A tyrosine on an exposed strand sat at the heart of this site, with an acidic helix to one side and a patch of hydrophobic side chains to the other. The target was a BON domain of DolP, an outer membrane lipoprotein from Haemophilus influenzae, and the binder was an antibody Fv.

Target sequence: DDETLEFKVENAVEKDAQIKAEGRVNAVSYNGRVLLIGQVPNSDVKDTATALAKGVEGVNEVYNELTVSP

Starting design: VH: QVQLVQSGAEVKKPGSSVKVSCKASGYTFNNAIIHWVRQAPGQGLEWMGEIVTIFDARDYNQRFKGRVTITADESTSTAYMELSSLRSEDTAVYYCARRTENSERYFDIWGQGTLVTVSS VL: DIVMTQTPLSLSVTPGQPASISCRSSQSLVRYNGYSNLHWYLQKPGQSPQLLIYEASNRASGVPDRFSGSGSGTDFTLKISRVEAEDVGVYYCMQTLSRLVTFGQGTKLEIK

Every structure here was predicted and every binding outcome inferred from those models, with nothing measured. Numbering runs sequentially along each chain rather than following an antibody scheme.

At the start, heavy-chain CDR-H2 covered target Y30, L35 and Y63, while CDR-H3 met target R24, N26 and Q39. Light-chain R31 and R99 formed salt bridges with the acidic helix. Each step was made on the running best and compared with it.

Step 1, heavy-chain S103N, came out behind in the prediction. The serine had hydrogen-bonded to target R24 and rested against it. Asparagine instead touched target I37 and made a backbone hydrogen bond to N26, while neighboring heavy-chain N102 lost its bond to target Q39. The larger side chain may have nudged the loop into a poorer position.

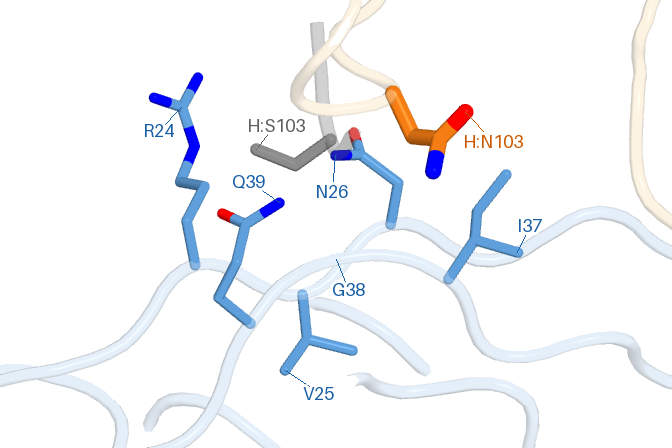
Heavy-chain S103N, with the old side chain in gray, the new one in orange, and target residues including R24, N26 and I37 in blue. In every panel, a dashed line is a polar contact in that particular model; some don't hold up in repeat predictions, and the text doesn't count them.

In step 2, heavy-chain N31T+R99G lowered predicted affinity. Threonine kept the contact with target E65, but glycine could not replace the arginine's hydrogen bond to target N26. CDR-H3 gained backbone bonds to target G38, while heavy-chain E50, V52 and F55 lost contacts with target Y30. That loosening may have been the cost, though neither swap was tested alone.

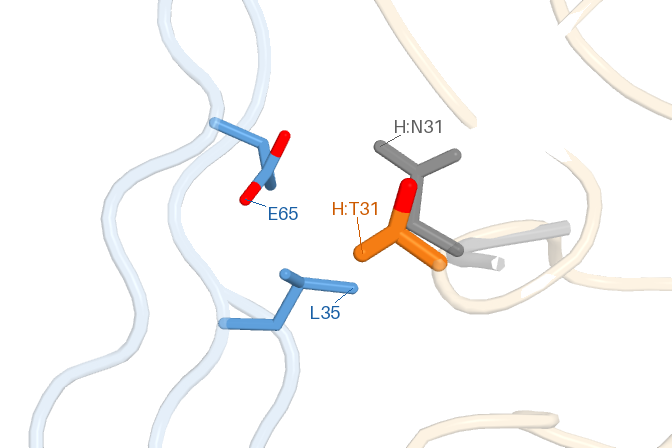
Heavy-chain N31T beside target L35 and E65.

Step 3 was heavy-chain F55L, and the modelled interaction got stronger. Leucine kept the phenylalanine's packing against target Y30, R33, L35 and Y63 and its backbone bond to R33, giving up only V34. A smaller, more flexible hydrophobic group probably settled more easily into this patch. This design became the running best.

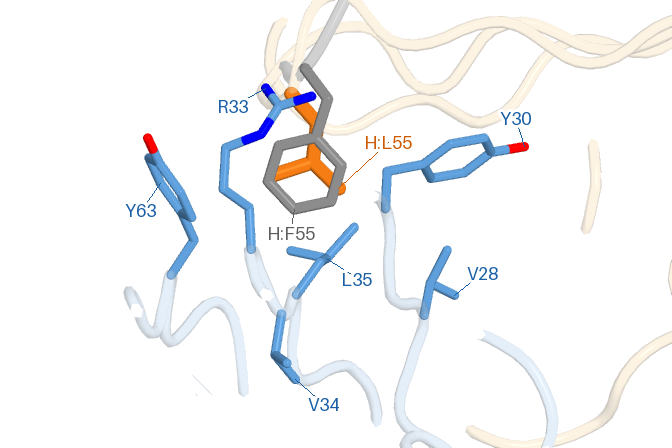
Heavy-chain F55L among target Y30, R33, L35 and Y63.

Heavy-chain E50F+L55E, step 4, was predicted to be strongly deleterious. Phenylalanine at 50 lost the hydrogen bond to target Y30 and found no lasting partner. Glutamate at 55 bonded to the backbone of target L35 but stopped packing against Y30 and R33, and heavy-chain V52 and D59 also let go of Y30. Uncovering that tyrosine and putting a charge on a hydrophobic patch were both plausible causes.

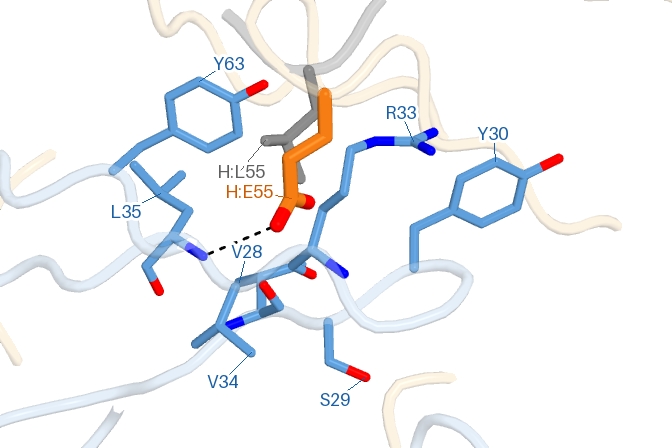
Heavy-chain L55E with target Y30, R33, L35 and Y63.

Step 5 paired heavy-chain R58M with light-chain Y32F and was predicted to be neutral. Position 58 only grazed target Y30 with either side chain. Without its hydroxyl, the light-chain ring lost a bond to the backbone of target N11 and shifted from F7 toward E10 and E14, apparently an even trade. Neither swap was kept.

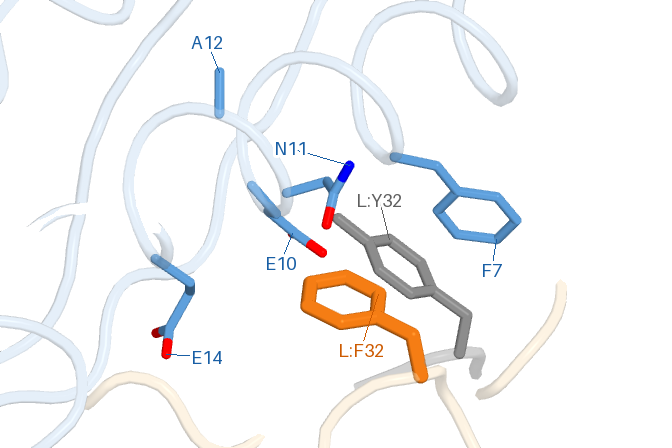
Light-chain Y32F against target F7, E10, N11 and E14.

With heavy-chain N102D in step 6, the design was expected to be a weaker binder. Asparagine had packed against target Q39 and hydrogen-bonded to it, whereas aspartate held it only by a backbone bond. Heavy-chain S103 slid from target R24 toward N26 and I37, and heavy-chain R99 lost target N26, suggesting a disturbance along the loop.

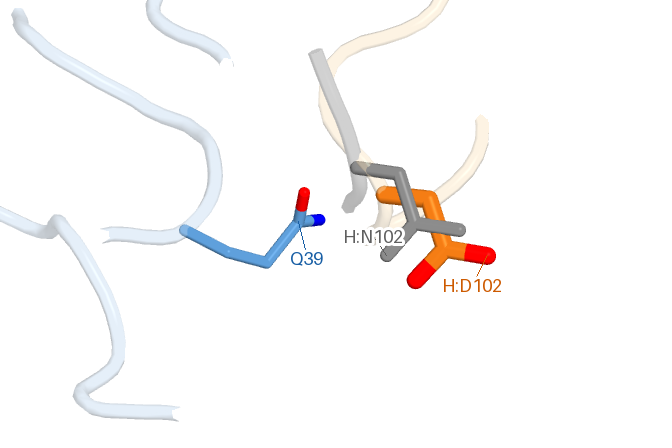
Heavy-chain N102D next to target Q39.

Step 7, heavy-chain A57G+N102D, came out slightly ahead in the prediction. Glycine gave up most of the alanine's contact with target Y30, but heavy-chain V52 and L55 now reached target V28, and D102 retained both packing and a hydrogen bond with target Q39. Since N102D alone had fallen behind, A57G made the difference, perhaps by letting CDR-H2 settle closer to the sheet. Both swaps were carried forward.

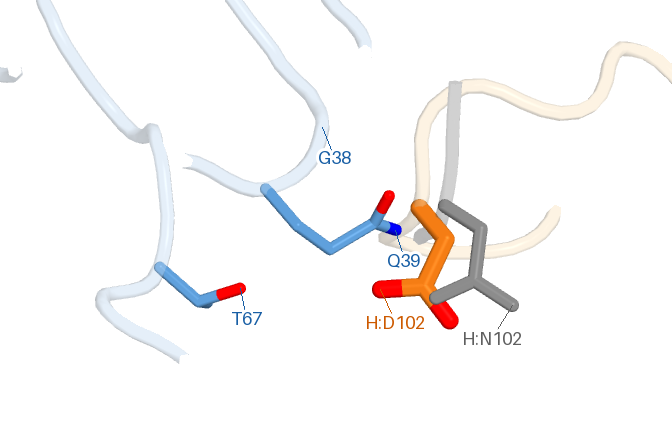
Heavy-chain N102D with target G38, Q39 and T67.

Predicted affinity hardly moved in step 8, heavy-chain R99V+S103N. Valine lost the arginine's bond to target N26, and asparagine only brushed target R24, N26 and I37. Heavy-chain D102 gained packing and a backbone bond with target G38, which may have compensated. The running best stayed as it was.

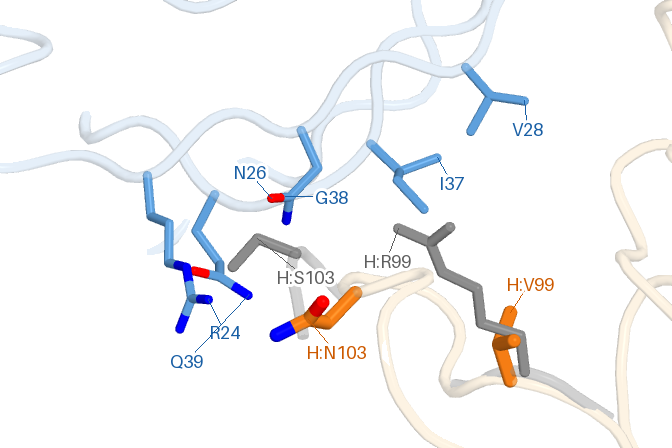
Heavy-chain R99V+S103N near target R24, N26, I37 and G38.

Step 9, heavy-chain S103N+E104Y, came out level in the prediction and was not kept. Position 103 left target R24 for N26 and I37, while the tyrosine packed against R24 in place of the glutamate's salt bridge. Aromatic rings often lie favorably against arginine, so one kind of contact may have stood in for another.

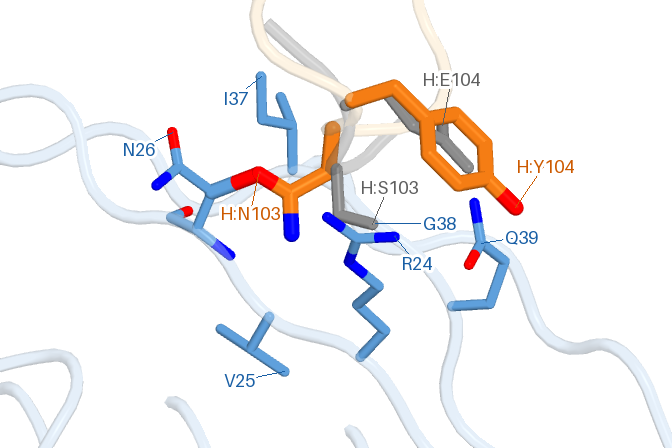
Heavy-chain S103N+E104Y around target R24, N26 and I37.

Light-chain E55Q in step 10 left the modelled interaction about as strong as before. The uncharged amide gave up a salt bridge to target R24, and heavy-chain S103 traded its bond to R24 for packing against target V25 and N26. That salt bridge looked dispensable, but the swap was not adopted.

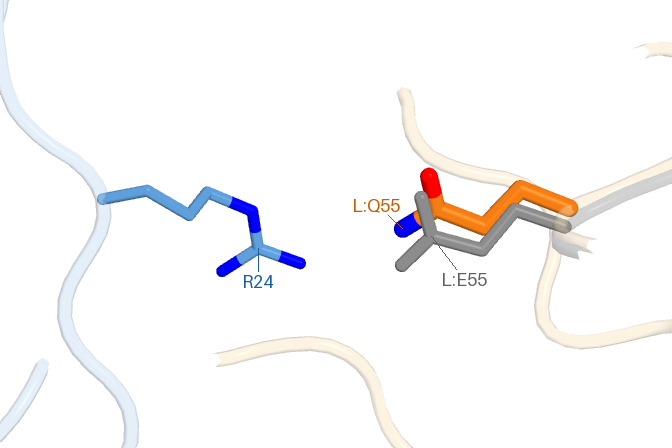
Light-chain E55Q beside target R24.

Step 11, heavy-chain S103D, was predicted to be deleterious. An acid might seem a natural partner for target R24, yet the aspartate lost the serine's contacts there and made no stable ones of its own. Heavy-chain D102 also lost its bond to target Q39. Placing another negative charge between heavy-chain D102 and E104 may have distorted the loop.

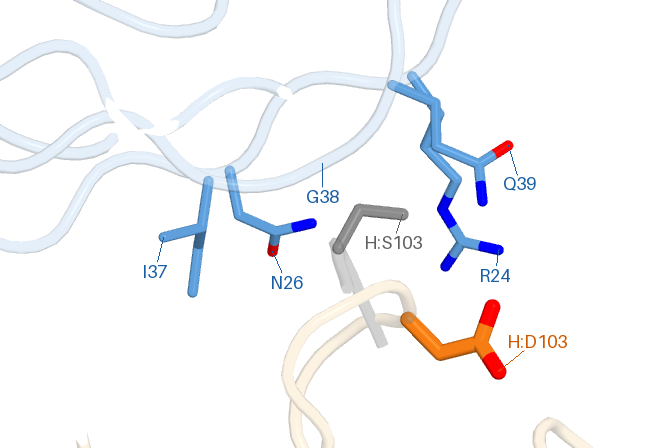
Heavy-chain S103D with target R24, N26 and Q39.

In step 12, heavy-chain D56E made no real difference to predicted affinity and was set aside. Both acids sat at the fringe of the interface, scarcely reaching target R33, so the extra length had little to act on. Some CDR-H3 contacts rearranged, including the loss of those between heavy-chain S103 and target R24, without evident cost.

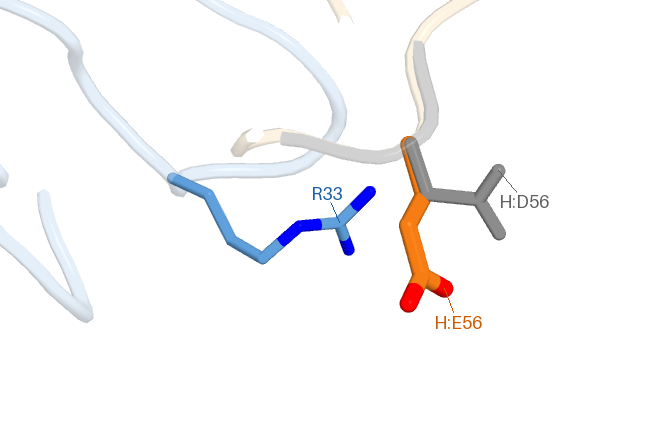
Heavy-chain D56E near target R33.

Step 13 introduced light-chain E55D, which was predicted to be neutral. The shorter acid no longer reached target R24. As in step 10, the bridge seemed expendable, possibly because heavy-chain E104 still paired with that arginine. Glutamate stayed in the running best.

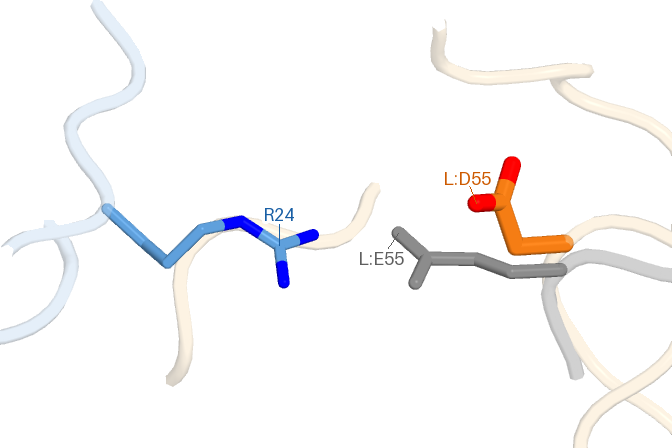
Light-chain E55D and target R24.

Heavy-chain E104R, step 14, also finished level in the prediction and was dropped. It replaced a salt bridge to target R24 with a positive charge close to that arginine. Light-chain R99 regained a bridge to target D2, but the contacts did not really explain the tolerance. Charge pairing around R24 appeared to matter less than the structure suggested.

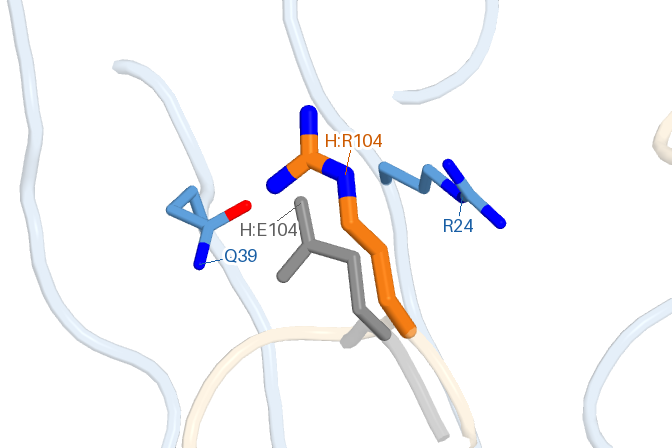
Heavy-chain E104R with target R24 and Q39.

Step 15 tried heavy-chain S103N alone on the newer background, and predicted affinity was slightly lower. Asparagine exchanged the serine's hold on target R24 for glancing contacts, while heavy-chain R99 lost its bond to target N26. As in step 1, the smaller serine seemed to fit the loop better.

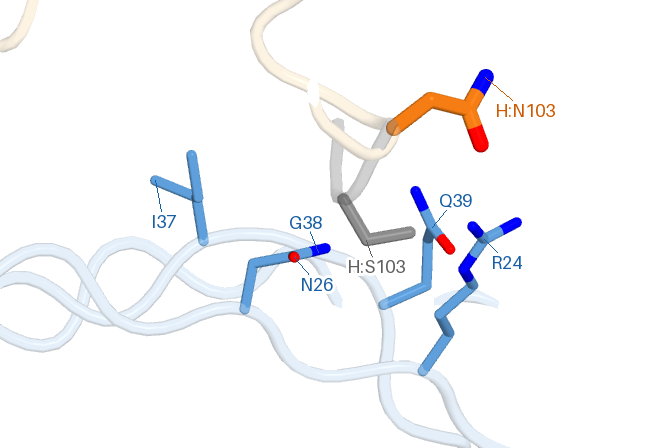
Heavy-chain S103N among target R24, N26 and Q39.

After heavy-chain D59M in step 16, the design was expected to bind about as well as before. Aspartate had rested against target Y30, whereas methionine only skimmed it. Extra hydrophobicity near the ring brought no extra packing, and the swap was not retained.

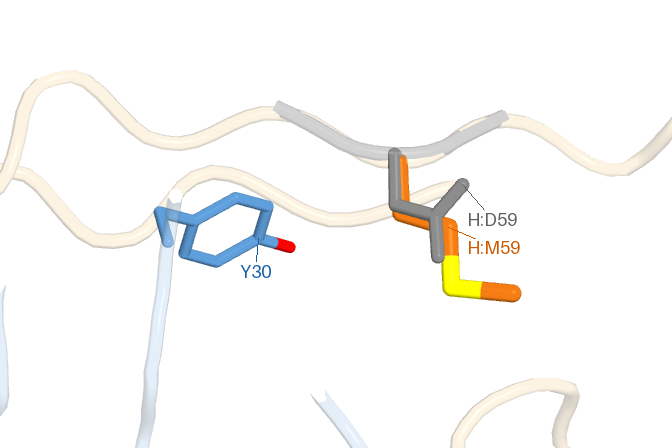
Heavy-chain D59M beside target Y30.

Step 17, light-chain Y32H, was predicted to be slightly beneficial. In the running best, the tyrosine had hydrogen-bonded to target E10 and packed against E10 and N11. Histidine kept the E10 contacts and leaned on target F7 instead of N11, and light-chain R99 recovered its salt bridge to target D2. A compact polar ring may have suited this partly aromatic, partly acidic stretch of helix. The swap joined the running best.

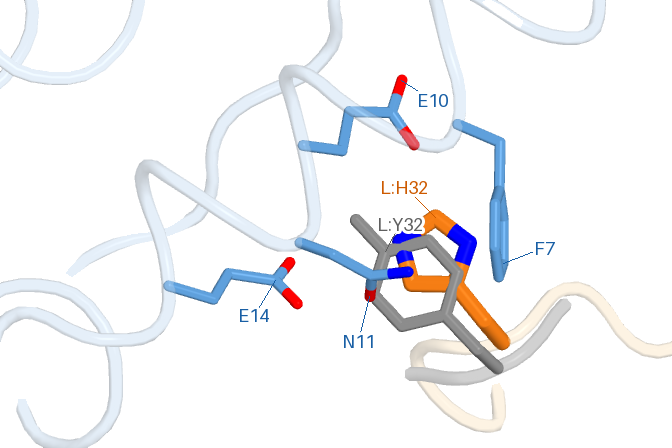
Light-chain Y32H against target F7, E10 and N11.

In step 18, light-chain H32L came out about even in the prediction and was not kept. Leucine lost the contacts with target F7 and E10 and only brushed N11. Heavy-chain R105 switched from target N26 to a salt bridge with E10, which may have covered the loss.

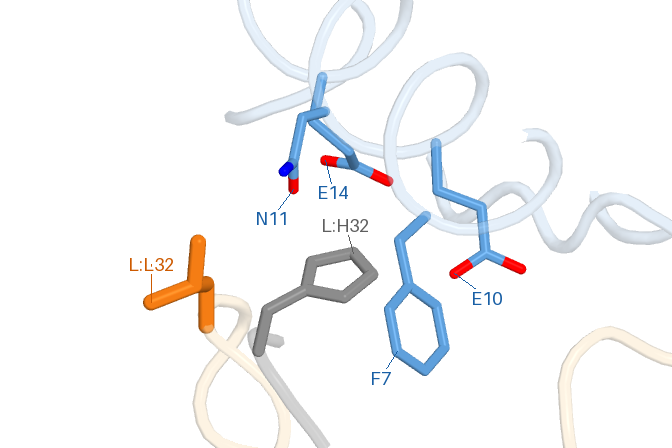
Light-chain H32L with target F7, E10, N11 and E14.

The best design overall carried heavy-chain F55L+A57G+N102D and light-chain Y32H. It came out far ahead of the starting design in the prediction, with a confidently modelled interface.

Final design: VH: QVQLVQSGAEVKKPGSSVKVSCKASGYTFNNAIIHWVRQAPGQGLEWMGEIVTILDGRDYNQRFKGRVTITADESTSTAYMELSSLRSEDTAVYYCARRTEDSERYFDIWGQGTLVTVSS VL: DIVMTQTPLSLSVTPGQPASISCRSSQSLVRHNGYSNLHWYLQKPGQSPQLLIYEASNRASGVPDRFSGSGSGTDFTLKISRVEAEDVGVYYCMQTLSRLVTFGQGTKLEIK

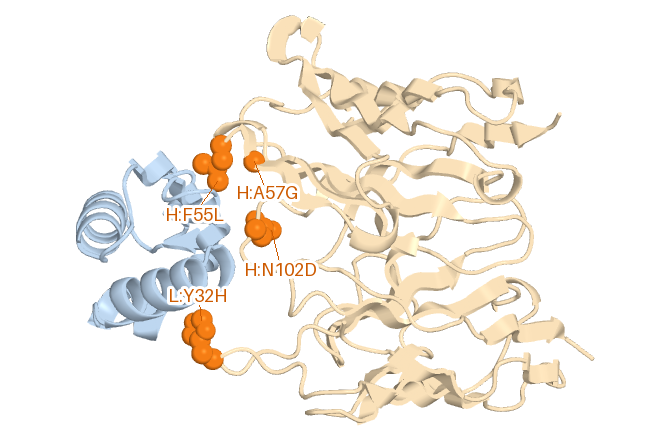
The whole final complex, with the target in pale blue, the binder in pale orange, and side chains that differ from the start as orange spheres.

Above all, the predictions favored a close fit of CDR-H2 over target V28, Y30, L35 and Y63. Heavy-chain V52, I54 and L55 supplied the hydrophobic packing, and heavy-chain E50 hydrogen-bonded to the tyrosine at 30. Leucine in place of phenylalanine at 55 gave the clearest gain, and glycine at 57 helped in the presence of heavy-chain D102. The paired swaps that stripped the most from target Y30 both fell behind, especially the one combining an aromatic at 50 with an acid at 55.

Against target R24, N26 and Q39, the models preferred a small, uncharged serine at heavy-chain 103. Asparagine and aspartate each lowered predicted affinity there as single swaps, although asparagine was tolerated in pairs. Aspartate at heavy-chain 102 was unfavorable without the glycine at 57. The salt bridges to target R24 were forgiving, since either could go, though no step swapped both acids.

Along the acidic helix, the favored design kept light-chain R31 opposite target E10 and light-chain R99 opposite target D2 and E6, but neither arginine was varied. Light-chain position 32 accepted several side chains, with histidine holding a slight predicted edge over tyrosine.